Student: The target is a TIGR02301 family protein from Hyphomicrobiales, and the site is a helical surface with both hydrophobic and charged side chains. The binder is a nanobody.

The target sequence is: MRLRRTILAMAAVTALLATAPARAIETPYDNQLLRLSEVLGSVHFLSNLCGEKSDVWRERMLSLLQAEGPEDERRSNMIARFNHGYRSFQAIYRRCTPSARHAFRRYMDEGAKISDEMVLRYGN

The starting binder is: QGQLVESGGGLVQPGGSLRLSCADAGSTFLFSEMAWYRQAPGKERELVARILDPRLIKYADFVKGRFTISRDNAKSTLYLQMNSLKPEDTAMYYCARTDLYYDGPKTYWGQGTRVTVSA

In silico complex, binder last:
Amino acid sequence: MRLRRTILAMAAVTALLATAPARAIETPYDNQLLRLSEVLGSVHFLSNLCGEKSDVWRERMLSLLQAEGPEDERRSNMIARFNHGYRSFQAIYRRCTPSARHAFRRYMDEGAKISDEMVLRYGN
Amino acid sequence: QGQLVESGGGLVQPGGSLRLSCADAGSTFLFSEMAWYRQAPGKERELVARILDPRLIKYADFVKGRFTISRDNAKSTLYLQMNSLKPEDTAMYYCARTDLYYDGPKTYWGQGTRVTVSA
């Protein structure tokens, strides 16, 4: 009786933890990671539209993924946000207009702000 | 067009090596994940390896350092170097590309290339 209850309680806790939405929990940190991923994608497009073709911002996204080591779903969401940010601006701009340069500056500033906020909240 | 085409399969003795290739004319500079899967007769298709970038690779546990996945984005080509092959590696090997969109992943499959490991 007591051993069976203990086993069931342990199994229930294990099952809850195994099914617990640790990867499905929407944290403020995860929301900032997703926004940062999207900003990096947007800047990747705008930088290549208005400057020299380069992989600098794609490389920064890879560094972010490597540092965070996200699980499959969390990883897929971050990458999808990067791709979305890129395609959103690709749908708007065909050449480097004054508006595109303004957007590039705005998104650069937003990326820096998000990075600073994450360091303040979750860093040293 | 944009179709995955595998090559490099064949018959090899245990301990031998093969290099699989997968051409994908539709690949771009956006992030998409490439993978090799395999399917033995009567078994479910299983991941062998996946790559987003040389720094972001995952291997199945059964690979144990025997296989190396790589991609050449300039040539839109995925590779699998397979060393120290064992009879249990006998399977149809499939190339896969997963495009990651906001509304969900979309996976494209090649036709497969057969690998047979036998004396």
């Amino acid at each position: 009786m007591r051993l069976r209850r203990t086993i069931l309680a342990m199994a229930a806790v294990t099952a809850l933890l195994a099914t617990a939405p640790a990867r499905a929990i929407e944290t403020p940190y995860d929301n900032q990671l997703l926004r940062l991923s999207e900003v990096l994608g947007s800047v990747h497009f705008l930088s290549n539209l208005c400057g020299e073709k380069s992989d600098v911002w794609r490389e920064r996204m890879l560094s972010l993924l490597q540092a965070e080591g996200p699980e499959d779903e969390r990883r897929s969401n971050m990458i999808a946000r990067f791709n979305h940010g890129y395609r959103s601006f690709q749908a708007i701009y065909r050449r480097c207009t004054p508006s595109a340069r303004h957007a590039f500056r705005r998104y650069m500033d937003e990326g820096a702000k998000i990075s600073d906020e994450m360091v303040l909240r979750y860093g040293n | 067009q944009g179709q995955l085409v595998e090559s490099g399969g064949g018959l090899v003795q245990p301990g031998g090596s093969l290099r699989l290739s997968c051409a994908d004319a539709g690949s771009t500079f956006l992030f998409s994940e490439m993978a090799w899967y395999r399917q033995a007769p009567g078994k479910e298709r299983e991941l062998v390896a996946r790559i987003l970038d040389p720094r972001l690779i995952k291997y199945a546990d059964f690979v144990k350092g025997r296989f190396t996945i790589s991609r050449d984005n300039a040539k839109s080509t995925l590779y699998l170097q397979m060393n120290s092959l064992k009879p249990e590696d006998t399977a149809m090997y499939y190339c896969a590309r997963t495009d990651l969109y906001y509304d969900g992943p979309k996976t494209y499959w090649g036709q497969g290339t057969r690998v047979t490991v036998s004396a």

Tutor: All structures and binding effects here are computed, not measured, and may be mistaken. Numbering runs sequentially along each chain, without an antibody scheme. Each trial makes one replacement in the incumbent, the best binder so far.

Student: Binder Leu52, in CDR2, rests against target Ile79. What does proline in place of Leu52 do to affinity?

Tutor: It sharply reduces predicted affinity, and no reliable bound arrangement emerges. Proline probably gives up a hydrophobic contact and may distort the loop.

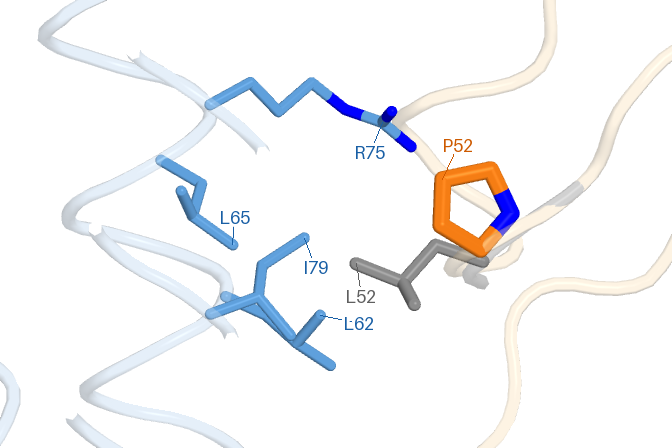
Proline (orange) in place of binder Leu52 (gray), with target Leu62, Leu65, Arg75 and Ile79 (blue). Throughout, dashed lines are the polar contacts of just the one model drawn; only those that persist from model to model count as bonds in the text.

Student: How does glutamine in place of Leu52, at that same contact, compare with the incumbent?

Tutor: It probably underperforms by a wide margin, and its placement is uncertain. Glutamine is near leucine in size but polar, so both trials suggest a need for leucine's nonpolar packing.

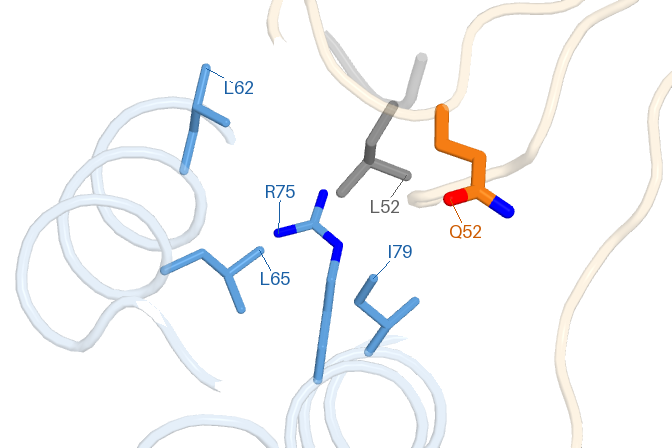
Glutamine in place of binder Leu52, with target Leu62, Leu65, Arg75 and Ile79.

Student: In CDR3, binder Tyr102 lies against target Arg81 and His84. Would aspartate in place of Tyr102 be a step backward?

Tutor: No, the prediction is more like standing still. Aspartate loses Arg81 but touches and hydrogen-bonds to His84, perhaps an even trade. Tyrosine stays.

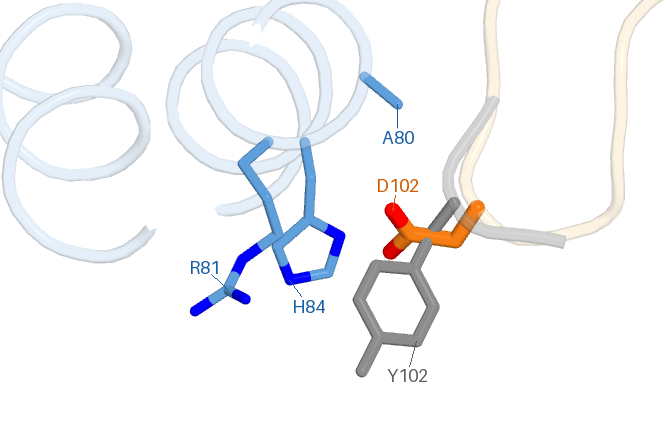
Aspartate in place of binder Tyr102, with target Ala80, Arg81 and His84.

Student: Binder Leu56, in CDR2, touches target Leu65. Does histidine in place of Leu56 make a weaker or stronger partner?

Tutor: Weaker, by prediction. Its contacts cannot be assigned with confidence, but a polar ring plausibly suits the target's leucine less well.

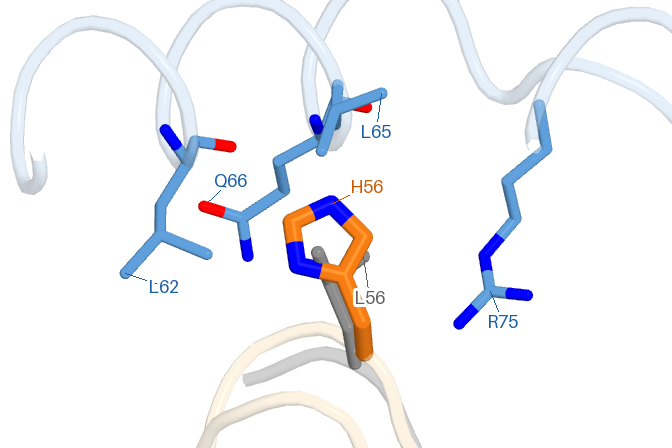
Histidine in place of binder Leu56, with target Leu62, Leu65, Gln66 and Arg75.

Student: Binder Glu33, in CDR1, forms a salt bridge with target Arg75. What does glutamine in place of Glu33 do to affinity?

Tutor: It lowers computed affinity, leaving no dependable model of the complex. Glutamine keeps the shape but drops the charge, which suggests that the charge matters.

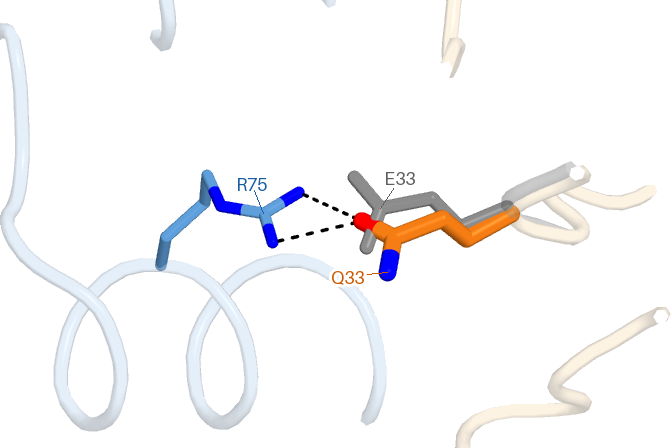
Glutamine in place of binder Glu33, with target Arg75.

Student: Binder Arg55, in CDR2, makes a salt bridge to target Glu59 and lies along Leu62 and Gln66. How does tryptophan in place of Arg55 compare?

Tutor: It probably underperforms the incumbent. Where it would sit is unclear, but a rigid, neutral ring cannot form that salt bridge, a likely cause.

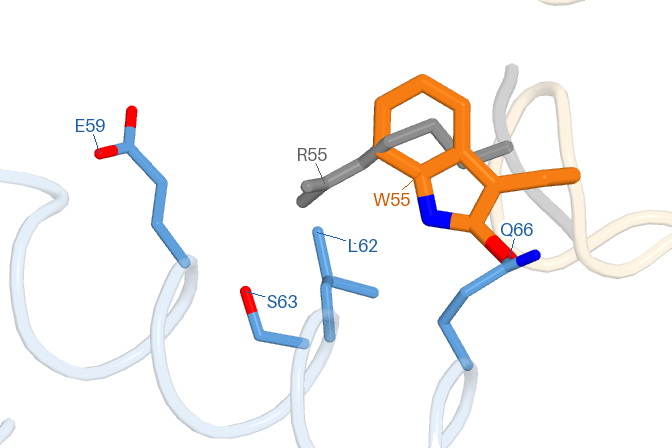
Tryptophan in place of binder Arg55, with target Glu59, Leu62, Ser63 and Gln66.

Student: Would arginine in place of Glu33, the binder's partner for target Arg75, be a step backward?

Tutor: Yes, predicted binding worsens greatly, with no trustworthy bound structure. Reversing the charge costs more than removing it, presumably because attraction becomes repulsion.

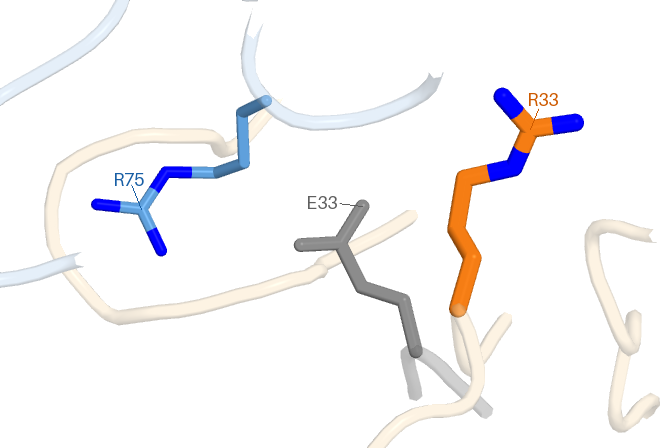
Arginine in place of binder Glu33, with target Arg75.

Student: Back at the contact with target Leu65, is the binder weaker or stronger with valine in place of Leu56?

Tutor: Weaker, the prediction says, and its geometry is unresolved. Valine is hydrophobic but shorter. Taken with histidine, this suggests the position needs both reach and nonpolar character.

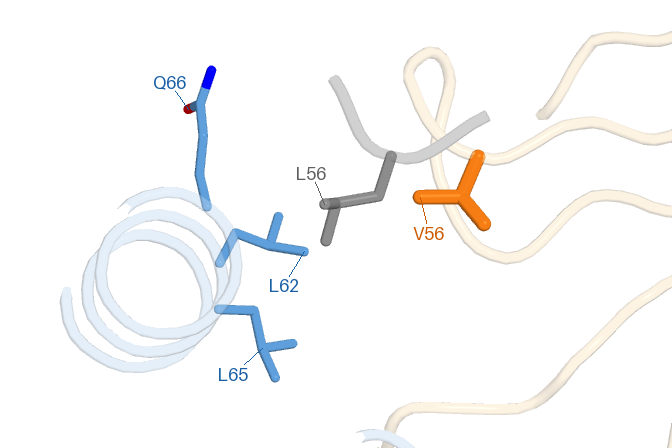
Valine in place of binder Leu56, with target Leu62, Leu65 and Gln66.

Student: What does glutamate in place of Tyr102, the binder's ring against target Arg81 and His84, do to affinity?

Tutor: It leaves predicted affinity about the same. Glutamate touches both and forms a salt bridge with Arg81, but nearby target Glu38 may repel it enough to cancel the benefit. The starting design remains the incumbent.

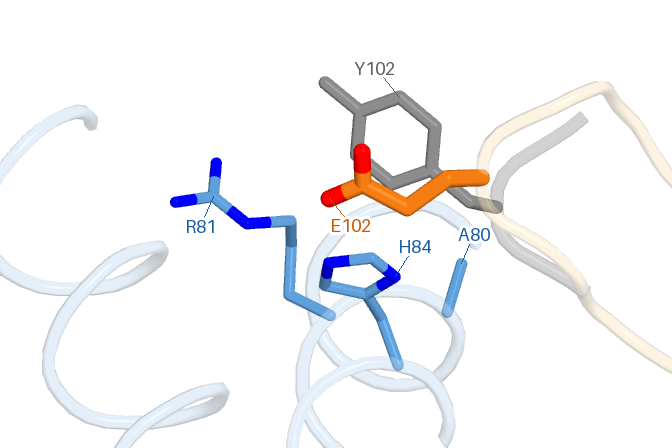
Glutamate in place of binder Tyr102, with target Ala80, Arg81 and His84.

Student: Binder Leu100, in CDR3, sits on target Ser76, Ile79 and Ala80, with a backbone hydrogen bond to Asn83. How does tyrosine in place of Leu100 compare?

Tutor: It probably outperforms the incumbent by a wide margin, and is carried forward. Those contacts persist, and binder Leu56 now also touches target Gln66. The broad ring may cover the patch more fully, though the contacts alone hardly explain so large a gain.

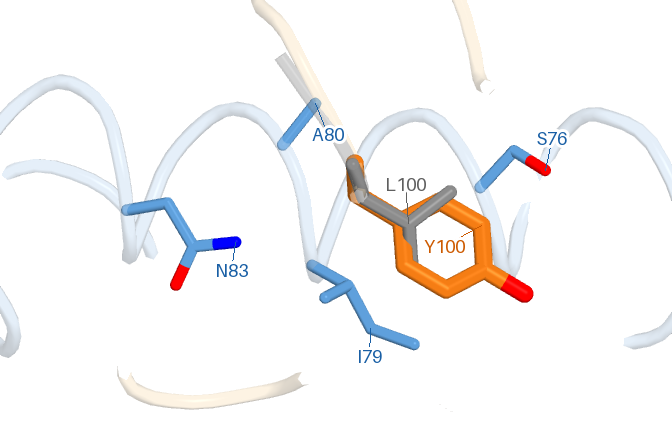
Tyrosine in place of binder Leu100, with target Ser76, Ile79, Ala80 and Asn83.

Student: Binder Phe29, in CDR1, has no consistent contact with the target. Would serine in place of Phe29 be a step backward?

Tutor: No, a predicted step forward, and this becomes the incumbent. Serine meets target Tyr86, perhaps because a smaller residue lets the loop settle closer.

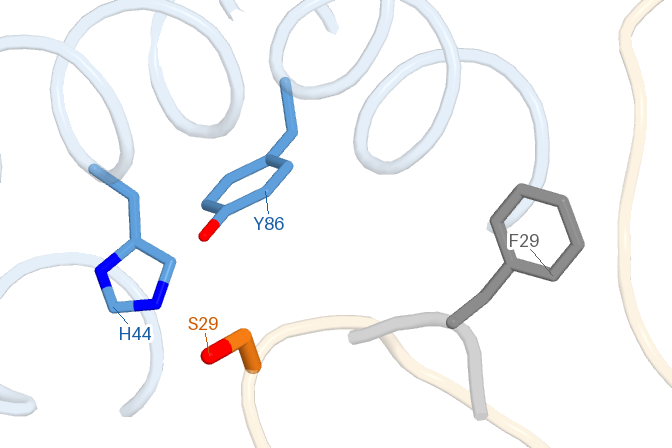
Serine in place of binder Phe29, with target His44 and Tyr86 and the old binder overlaid on the new pose.

Student: Binder Tyr100 still covers target Ser76, Ile79 and Ala80, its backbone now hydrogen-bonding to Arg87. Does leucine in place of Tyr100 make a weaker or stronger partner?

Tutor: Much weaker, by prediction, so tyrosine stays. Leucine touches the same three residues, and the backbone bond returns to target Asn83. This again suggests that the ring fits the patch better.

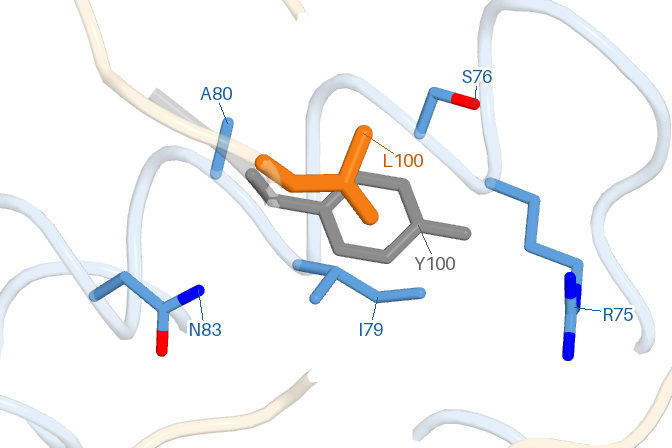
Leucine in place of binder Tyr100, with target Ser76, Ile79, Ala80 and Asn83.

Student: Binder Leu30, in CDR1, now contacts target Asn83, Tyr86 and Arg87. What does valine in place of Leu30 do to affinity?

Tutor: It raises predicted affinity, giving a new incumbent. Valine keeps target Tyr86 and trades the others for His44, Arg58 and Phe82. Target Arg87 also loses its bond to the backbone of binder Tyr100 and its contact with binder Tyr101. A snugger seat for the compact side chain may outweigh those losses.

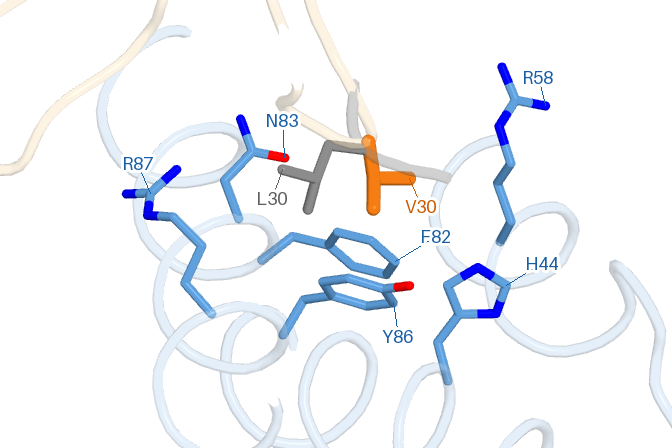
Valine in place of binder Leu30, with target His44, Arg58, Phe82, Asn83, Tyr86 and Arg87.

Student: Binder Tyr102 now hydrogen-bonds to target Arg81 while touching it and His84. How does asparagine in place of Tyr102 compare?

Tutor: It probably matches the incumbent, which stays. Asparagine gives up Arg81 but touches and hydrogen-bonds to His84. The position seems to accept several polar side chains.

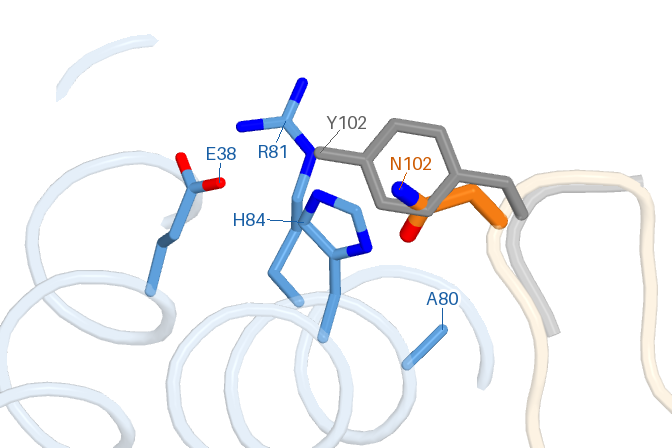
Asparagine in place of binder Tyr102, with target Glu38, Ala80, Arg81 and His84.

Student: Binder Arg50, in CDR2, sits near the like charge of target Arg75. Would serine in place of Arg50 be a step backward?

Tutor: No, modelled binding hardly moves, so arginine stays. Serine makes no lasting target contact. Any repulsion it relieves is probably small or offset by something else.

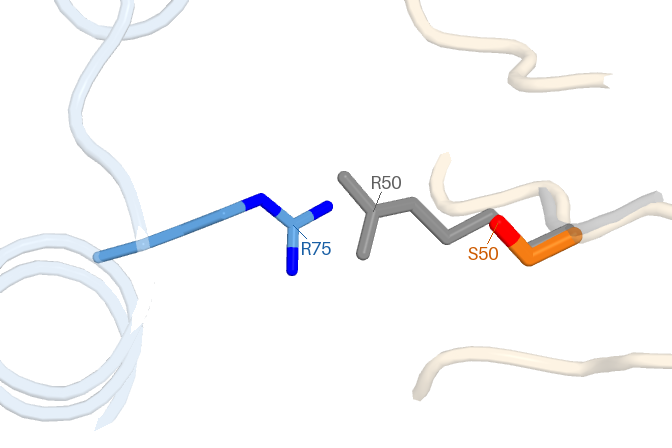
Serine in place of binder Arg50, with target Arg75.

Student: In the incumbent, Ser29 hydrogen-bonds to target Arg87. Does glycine in place of Ser29 make a weaker or stronger partner?

Tutor: Neither, by prediction, so serine stays. Glycine only grazes target His44, Phe82 and Tyr86. Binder Val30 shifts from target His44, Arg58 and Phe82 to Asn83 and Arg87, and binder Tyr100 regains its backbone bond to Arg87. Smallness may matter more here than serine's hydroxyl.

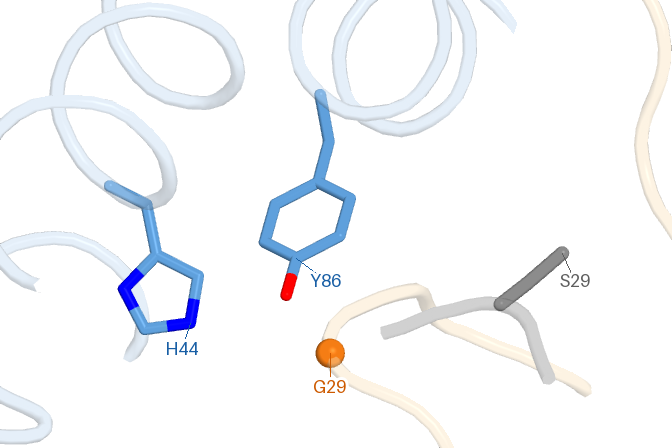
Glycine in place of binder Ser29, with target His44 and Tyr86 and the old binder overlaid on the new pose.

Student: Which design ranks best overall?

Tutor: The one with tyrosine in place of Leu100, serine in place of Phe29 and valine in place of Leu30. It is predicted to bind far better than the start, and its interface is modelled with confidence.

Its sequence is: QGQLVESGGGLVQPGGSLRLSCADAGSTSVFSEMAWYRQAPGKERELVARILDPRLIKYADFVKGRFTISRDNAKSTLYLQMNSLKPEDTAMYYCARTDYYYDGPKTYWGQGTRVTVSA

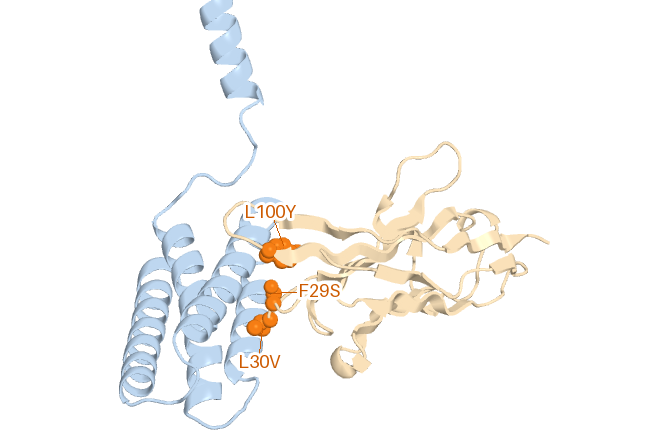
The whole final complex, with the target pale blue, the binder pale orange and side chains that differ from the start as orange spheres.

Student: So what does this target want from a binder?

Tutor: The predictions favor nonpolar packing on its helices, supported by matched charges. That means tyrosine at binder position 100 over target Ser76, Ile79 and Ala80, and leucines at binder positions 52 and 56 against target Ile79 and Leu65. Binder Glu33 pairs with target Arg75, and binder Arg55 with target Glu59. In CDR1 they favor a small residue at 29 and compact valine at 30.

Binder Phe31 nestles among target Arg58, Met61, Leu62, Ile79 and Phe82, and binder Asp53 forms a salt bridge with target Arg58, though no trial tests either. Binder positions 50 and 102 tolerate the replacements tried.

The predictions argue against proline or glutamine at binder position 52, a shorter or more polar residue at 56, leucine at 100, tryptophan at 55, and removing or, above all, reversing the negative charge at 33.